# Side-chain swaps in a minibinder for an N-acetyltransferase

The target is an N-acetyltransferase: MYLRPILPLDRDPLAHLVRRIENFNTSEVDIALELIDEAVQKKDQSSYKIIVALEPEGEEERILGYICFGKTPMTEHTYDLYWIAVDPERRGRGVGNQLLKAMEESLRHNGGRTIRVETSSRETYDGTLEFYTNTGFIMVGRIPKFYQENDDLIILCKTL

The starting minibinder: MDFSSEDLKKNLYKALFDKHLNEKEELSKKALEAKKNGNKEEVKKAVEEFKKVLEKMKKLFPGSPAVAVFEKVYNEMKELL

Computed backbone of the complex, before any changes:
């Protein structure tokens, strides 16, 4: 696989991937596409950066997943990792880890110092918290019942 | 690795909220600079764009205290017209 910043030609394949995310309604698809379109339209001037992971498929390329991140508002050196989305048919291949590594390299090049990520404490989705801690993120905060009764906000950071 | 769709949903709304925060800062700065330069057309454009941002905030984050802050900024920007 190889990784690169988003290009305009990725918009439609990414829309296809986003529509296949389990339990996304049309409003959530529209929001994801709005952020993708901003990254495509504004390129280097976008507040949101997207890196795609790809592999060859015949004479074309298949998107394996993408990572969306952006500079945290009102900060000088902090970036939010908003999400990593991997094609459900391409899981178990280290795509998420490769996307994170590409983001980190991009941020080091651009003077980034801190990555912040927010995730849910819900026990029914194993692996997200473990993924972040195994890739060097440290829990720096937990807000109990932030989303609802058994659903806390967990805040993690990684220093570059 | 499986990233939860529920976690993605929460982070989509967070990312969109942050986008609107950046737009608030950017558009208010544009309007003030345009006013200082006597560029009435650019002030009007910034106000119209901000109105769209405010309507999105009201629709998607109706209970947020930020809506009142955005509305205050919008009213101040209109005074530049």
């Amino acid at each position: 696989m190889y990784l690169r910043p988003i290009l305009p030609l990725d918009r439609d394949p990414l829309a296809h991937l986003v529509r296949r995310i389990e339990n996304f309604n049309t409003s959530e698809v529209d929001i994801a596409l709005e952020l993708i379109d901003e990254a495509v339209q504004k390129k280097d001037q976008s507040s949101y950066k997207i890196i795609v992971a790809l592999e060859p498929e015949g004479e074309e390329e298949r998107i394996l997943g993408y990572i969306c991140f952006g500079k945290t508002p009102m900060t000088e050196h902090t970036y939010d990792l908003y999400w990593i989305a991997v094609d459900p048919e391409r899981r178990g291949r280290g795509v998420g880890n490769q996307l994170l590594k590409a983001m980190e390299e991009s941020l080091r090049h651009n003077g980034g110092r801190t990555i912040r990520v927010e995730t849910s404490s819900r026990e029914t989705y194993d692996g997200t918290l473990e993924f972040y801690t195994n890739t060097g993120f440290i829990m720096v905060g937990r807000i109990p019942k932030f989303y609802q009764e058994n659903d806390d906000l967990i805040i993690l950071c990684k220093t570059l | 690795m499986d990233f939860s769709s529920e976690d993605l949903k929460k982070n989509l709304y967070k990312a969109l909220f942050d986008k609107h925060l950046n737009e608030k800062e950017e558009l208010s700065k544009k309007a003030l600079e345009a006013k200082k330069n006597g560029n009435k057309e650019e002030v009007k454009k910034a106000v119209e764009e901000f109105k769209k941002v405010l309507e999105k905030m009201k629709k998607l984050f109706p209970g947020s205290p930020a809506v009142a802050v955005f509305e205050k900024v919008y009213n101040e920007m209109k005074e530049l017209l």

Every structure and binding outcome here comes from prediction, and none has been measured.

## L16Y/D18H/L60V

What do two new rings in the binder's first helix and a valine in its second do? Predicted binding is far stronger, and this variant becomes the working design.

L16 reaches only the target's I31, whereas tyrosine also covers E34 and L35 and hydrogen-bonds to E34. H18 keeps a hydrogen bond to target Y82 while removing a negative charge beside target D80, and V60 meets target I31. Better coverage and less repulsion may both contribute.

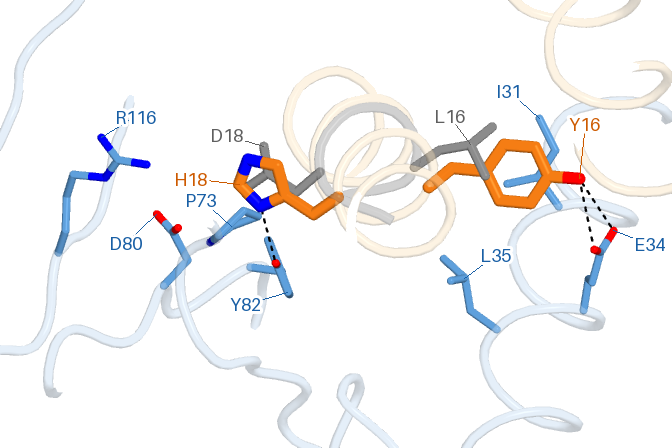
D18H and L16Y near target I31, E34, L35, D80 and Y82, with old side chains gray, new ones orange and target residues blue. Throughout, dashed lines are the polar contacts of just the one model drawn; a bond that most other predictions lack is treated as absent in the text.

## D7E/K14W

How about a longer acid at 7 and tryptophan at 14? The variant is predicted to bind worse and is dropped.

E7 preserves the hydrogen bonds to target T119 and S120. W14 still lies against target Y82 but cannot make lysine's salt bridges to D80 and E118, which is the likelier cost.

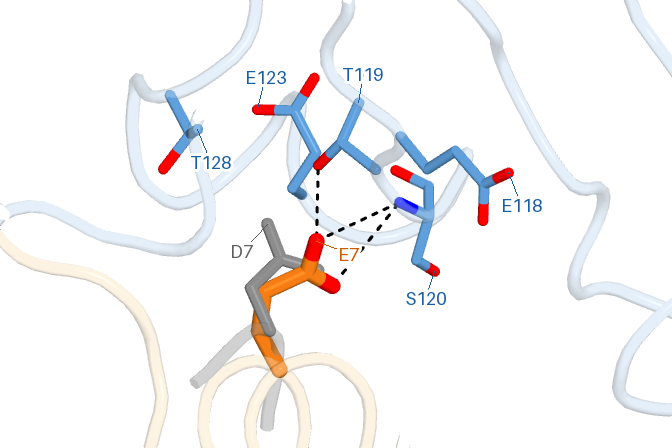
D7E beside target T119, S120 and E123.

## D7H/K19W

What if rings replace the charges at 7 and 19? Predicted binding strengthens, and both swaps carry forward.

H7 gives up the hydrogen bonds to target T119 and S120 but stays against E123. W19 trades a salt bridge with target E34 for a hydrogen bond to E38, lying across E34, L35 and E38. Its broad ring plausibly suits this helix face, though neither swap is tested alone.

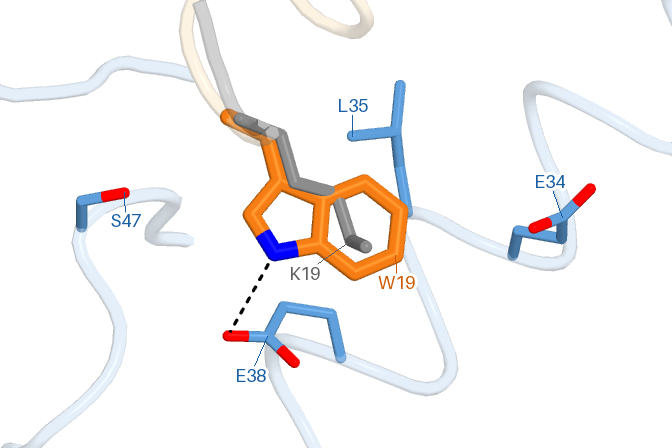
K19W beside target E34, L35 and E38.

## M1F/W19V

Does phenylalanine at the binder's tip, with valine at 19, change things? Predicted binding is about the same, so the working design stands.

F1 adds target G96 to methionine's contacts with I84 and F131. V19 loses target E34 and the hydrogen bond to E38, but touches L35, E38 and Y48. Either tryptophan is dispensable or the swaps offset each other.

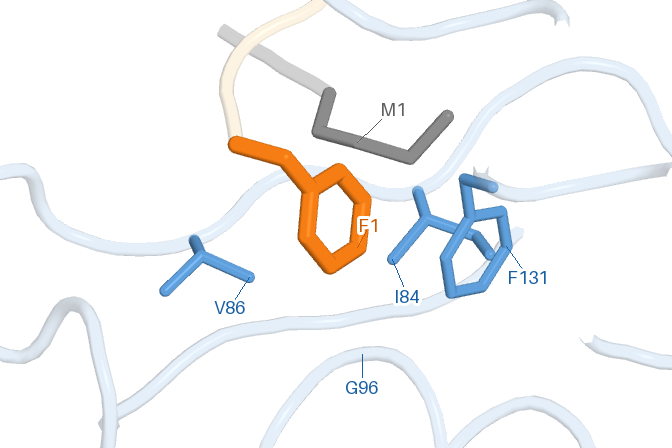
M1F near target I84, G96 and F131, with the old binder laid onto the new pose.

## H7D/Y16L/H18R

What comes of restoring D7 and L16 while putting arginine at 18? This variant is predicted to bind far worse and is set aside.

D7 regains its hydrogen bonds but sits near the target's acidic E123. R18 forms a salt bridge with target D80, yet approaches the positive R116. L16 loses target E34 and L35. Repulsion, lost coverage or both could be responsible.

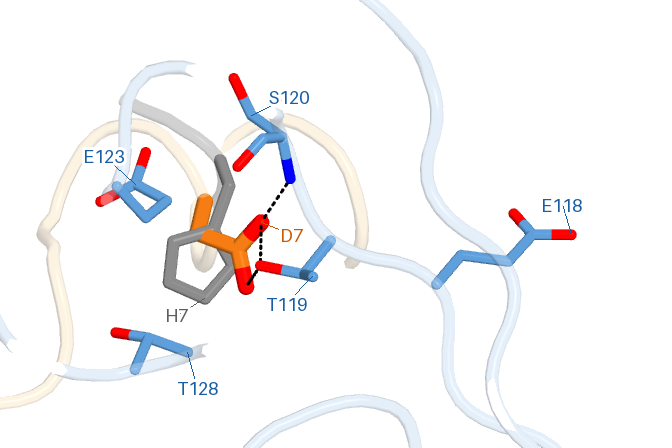
H7D among target T119, S120 and E123.

## D2S/E23V

Does removing two of the binder's acids matter? Predicted binding hardly moves, and neither swap is kept.

In the opening loop, D2 has no steady partner, and serine only grazes target R91 and D126. V23 gives up a salt bridge to target K42 but also escapes the like charge of E38, effects that may cancel.

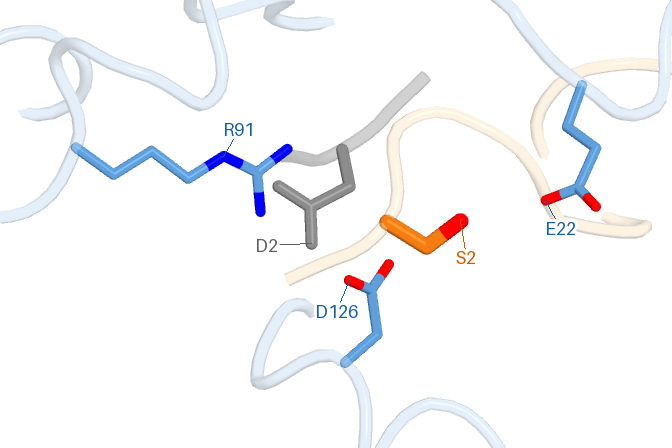
D2S near target R91 and D126.

## K9I/L12A

How do isoleucine at 9 and alanine at 12 fare in the first helix? Predicted binding weakens, so the working design is unchanged.

L12 nestles among target F24, E28, I31, A32 and W83, while alanine reaches only W83, probably leaving a largely hydrophobic pocket underfilled. I9 also loses lysine's salt bridge to target E28 and its hydrogen bond to the N23 backbone.

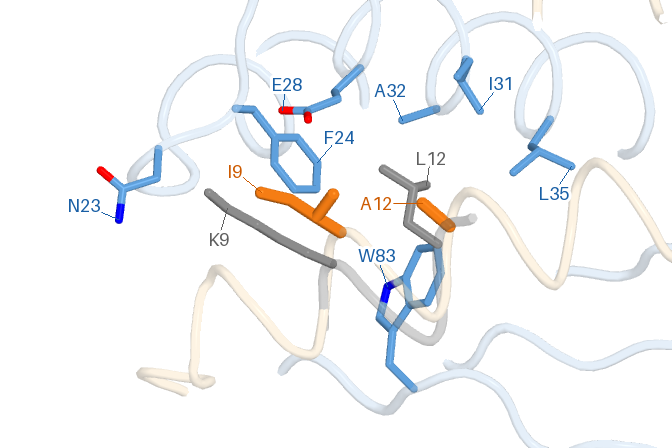
L12A and K9I with target N23, F24, E28, I31, A32 and W83.

## L8I/K10L/Y16W

What about isoleucine at 8, leucine at 10 and a larger ring at 16? The variant is predicted to bind worse and goes no further.

I8 loses leucine's contact with target I21, and position 10 shifts from target Y147 to F146. W16 still hydrogen-bonds to target E34 but no longer rests against it. The contacts do not single out one cause.

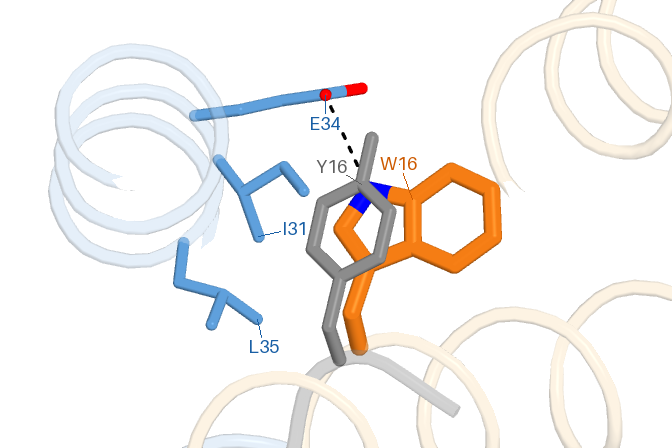
Y16W beside target I31, E34 and L35.

## K10H/K56R

What happens when two lysines become histidine and arginine? The result is predicted to bind better and becomes the working design.

K10 touches only target Y147, while H10 meets both F146 and Y147, and the binder's E6 and H7 now reach Y147 too. R56, in the second helix, loses lysine's salt bridge to target E34. That makes a ring against the target's aromatic loop the likelier benefit, though the swaps come together.

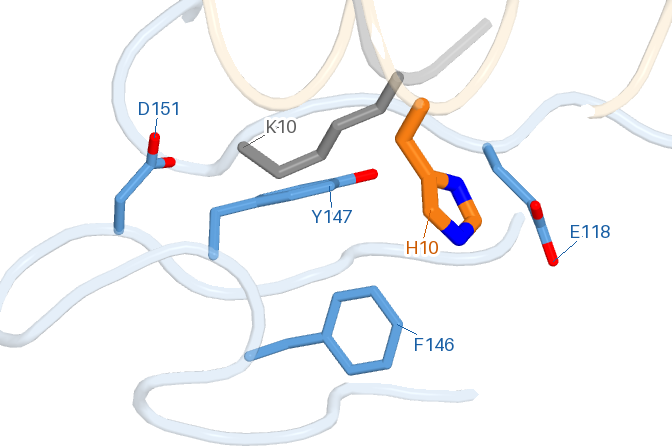
K10H beside target F146 and Y147.

## Y13L/Y16I

What if aliphatic side chains replace two tyrosines? Predicted binding is far weaker, and the tyrosines stay.

Y13 lies against target E28 and I31, whereas leucine only brushes I31. I16 holds target I31 and L35 but loses E34, hydrogen bond included. The binder's W19 also slips off target L35. The smaller side chains seem to cover too little of this helix.

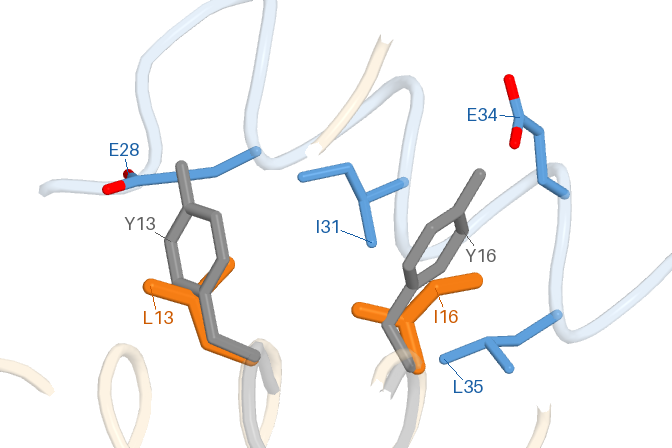
Y16I and Y13L along target E28, I31, E34 and L35.

## M1V/F3Y/Y16L

How do two swaps in the opening loop combine with leucine at 16? The variant is predicted to bind far worse and is discarded.

Binder positions 1 and 3 make at most glancing contact before or after. L16 again gives up target E34 and L35, and the binder's K9 loses target N23. Every variant that removes Y16 has lost ground, which points to the tyrosine without isolating it.

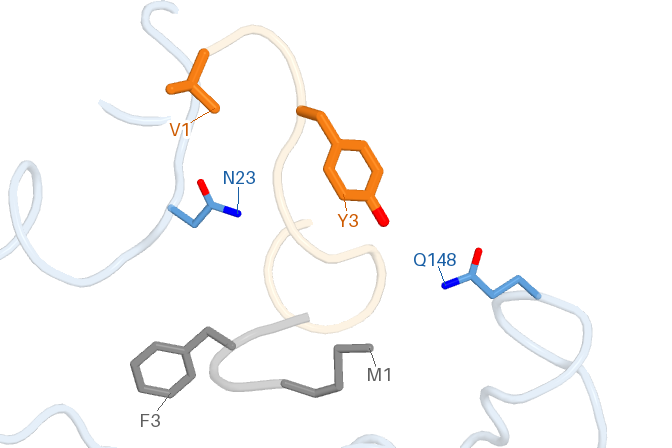
F3Y and M1V near target N23 and Q148, with the old binder laid onto the new pose.

## F3Q/S4K/R56D

Does a more polar opening loop, with an acid at 56, make a difference? Predicted binding stays roughly level, and the working design remains.

Q3 replaces phenylalanine's faint contacts with a hydrogen bond to target R122. K4 loses serine's hydrogen bonds to target E123 and D151 and nears the positive R91, while D56 sits by the target's acidic E34. These positions appear tolerant, unless gains mask losses.

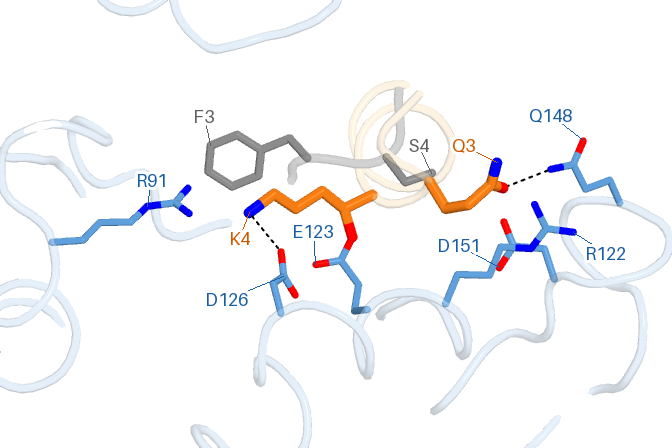
F3Q and S4K near target R91, R122, E123 and D151, with the old binder laid onto the new pose.

## L12R/Y13K/R56N

What do positive charges at 12 and 13 and asparagine at 56 bring? They bring far weaker predicted binding, and none is adopted.

R12 keeps most of leucine's neighbors, but puts a charge among the target's hydrophobic F24, I31, A32 and W83, which is probably costly. Both R12 and K13 lose contact with target E28, despite its opposite charge. N56 gains a hydrogen bond to target E34.

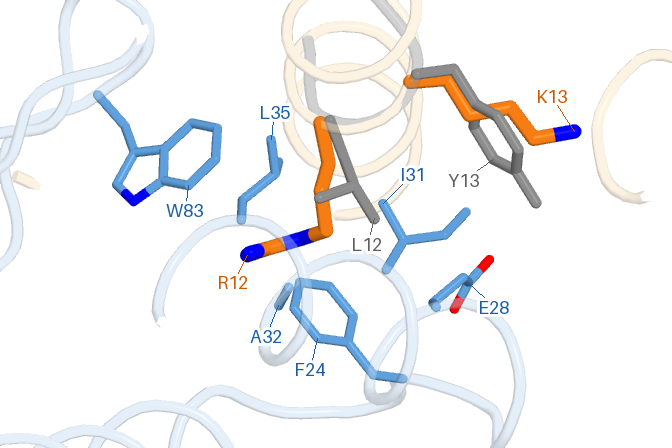
L12R and Y13K among target F24, E28, I31, A32 and W83.

## L12R/E23D

And arginine at 12 paired with a shorter acid at 23? This variant is predicted to bind worse, so it is left behind.

R12 now finds a salt bridge to target E22, yet still occupies leucine's hydrophobic site. D23 loses the salt bridge to target K42 while staying near the negative E38, and the binder's K9 lets go of target N23. Either swap could hurt.

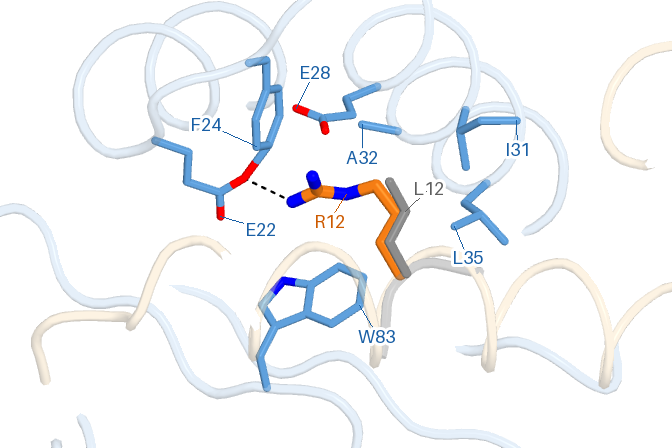
L12R with target E22, F24, I31 and W83.

## L8V/K9A

What does trimming positions 8 and 9 do? Predicted binding is essentially unchanged, and the working design holds.

V8 keeps target F24 but loses W83. A9 gives up the hydrogen bond to target N23 and the salt bridge to E28. The contacts do not explain why this costs so little, but the result suggests that L12A was the more damaging half of K9I/L12A.

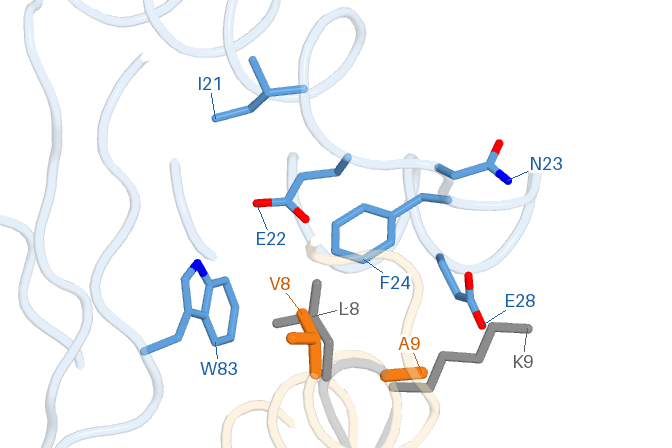
L8V and K9A near target N23, F24, E28 and W83.

## D7H/K10H/L16Y/D18H/K19W/K56R/L60V together

The best design overall carries these seven swaps and is predicted to bind far better than the start, with a confidently modelled interface.

Its sequence: MDFSSEHLKHNLYKAYFHWHLNEKEELSKKALEAKKNGNKEEVKKAVEEFKKVLERMKKVFPGSPAVAVFEKVYNEMKELL

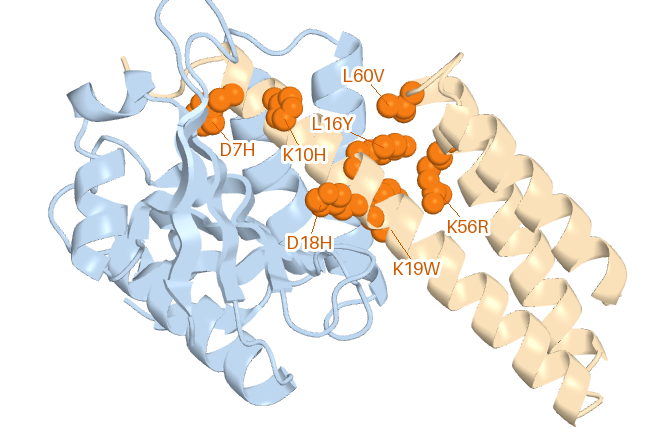
The final complex, with the target pale blue, the binder pale orange and side chains that differ from the start as orange spheres.

## What this target wants

The binder's first helix carries most of the interface. Because swaps always come in groups, each position's preference is an inference.

Most consistently, the predictions favor tyrosine at 16, spanning target I31, E34 and L35 and hydrogen-bonding to E34. They also favor leucine at 12, in the pocket lined by target F24 and W83, and tyrosine at 13 beside it. Lysine at 14 pairs with target D80 and E118. Histidine appears to suit position 10, against target F146 and Y147, and positions 7 and 18, where it replaces acids near target E123 and D80. Position 19 accommodates tryptophan or valine against target L35.

The predictions argue against shrinking or charging position 12, replacing the tyrosines at 13 and 16, or giving up the charge at 14. The binder's opening loop and positions 8, 9, 23 and 56 look more forgiving.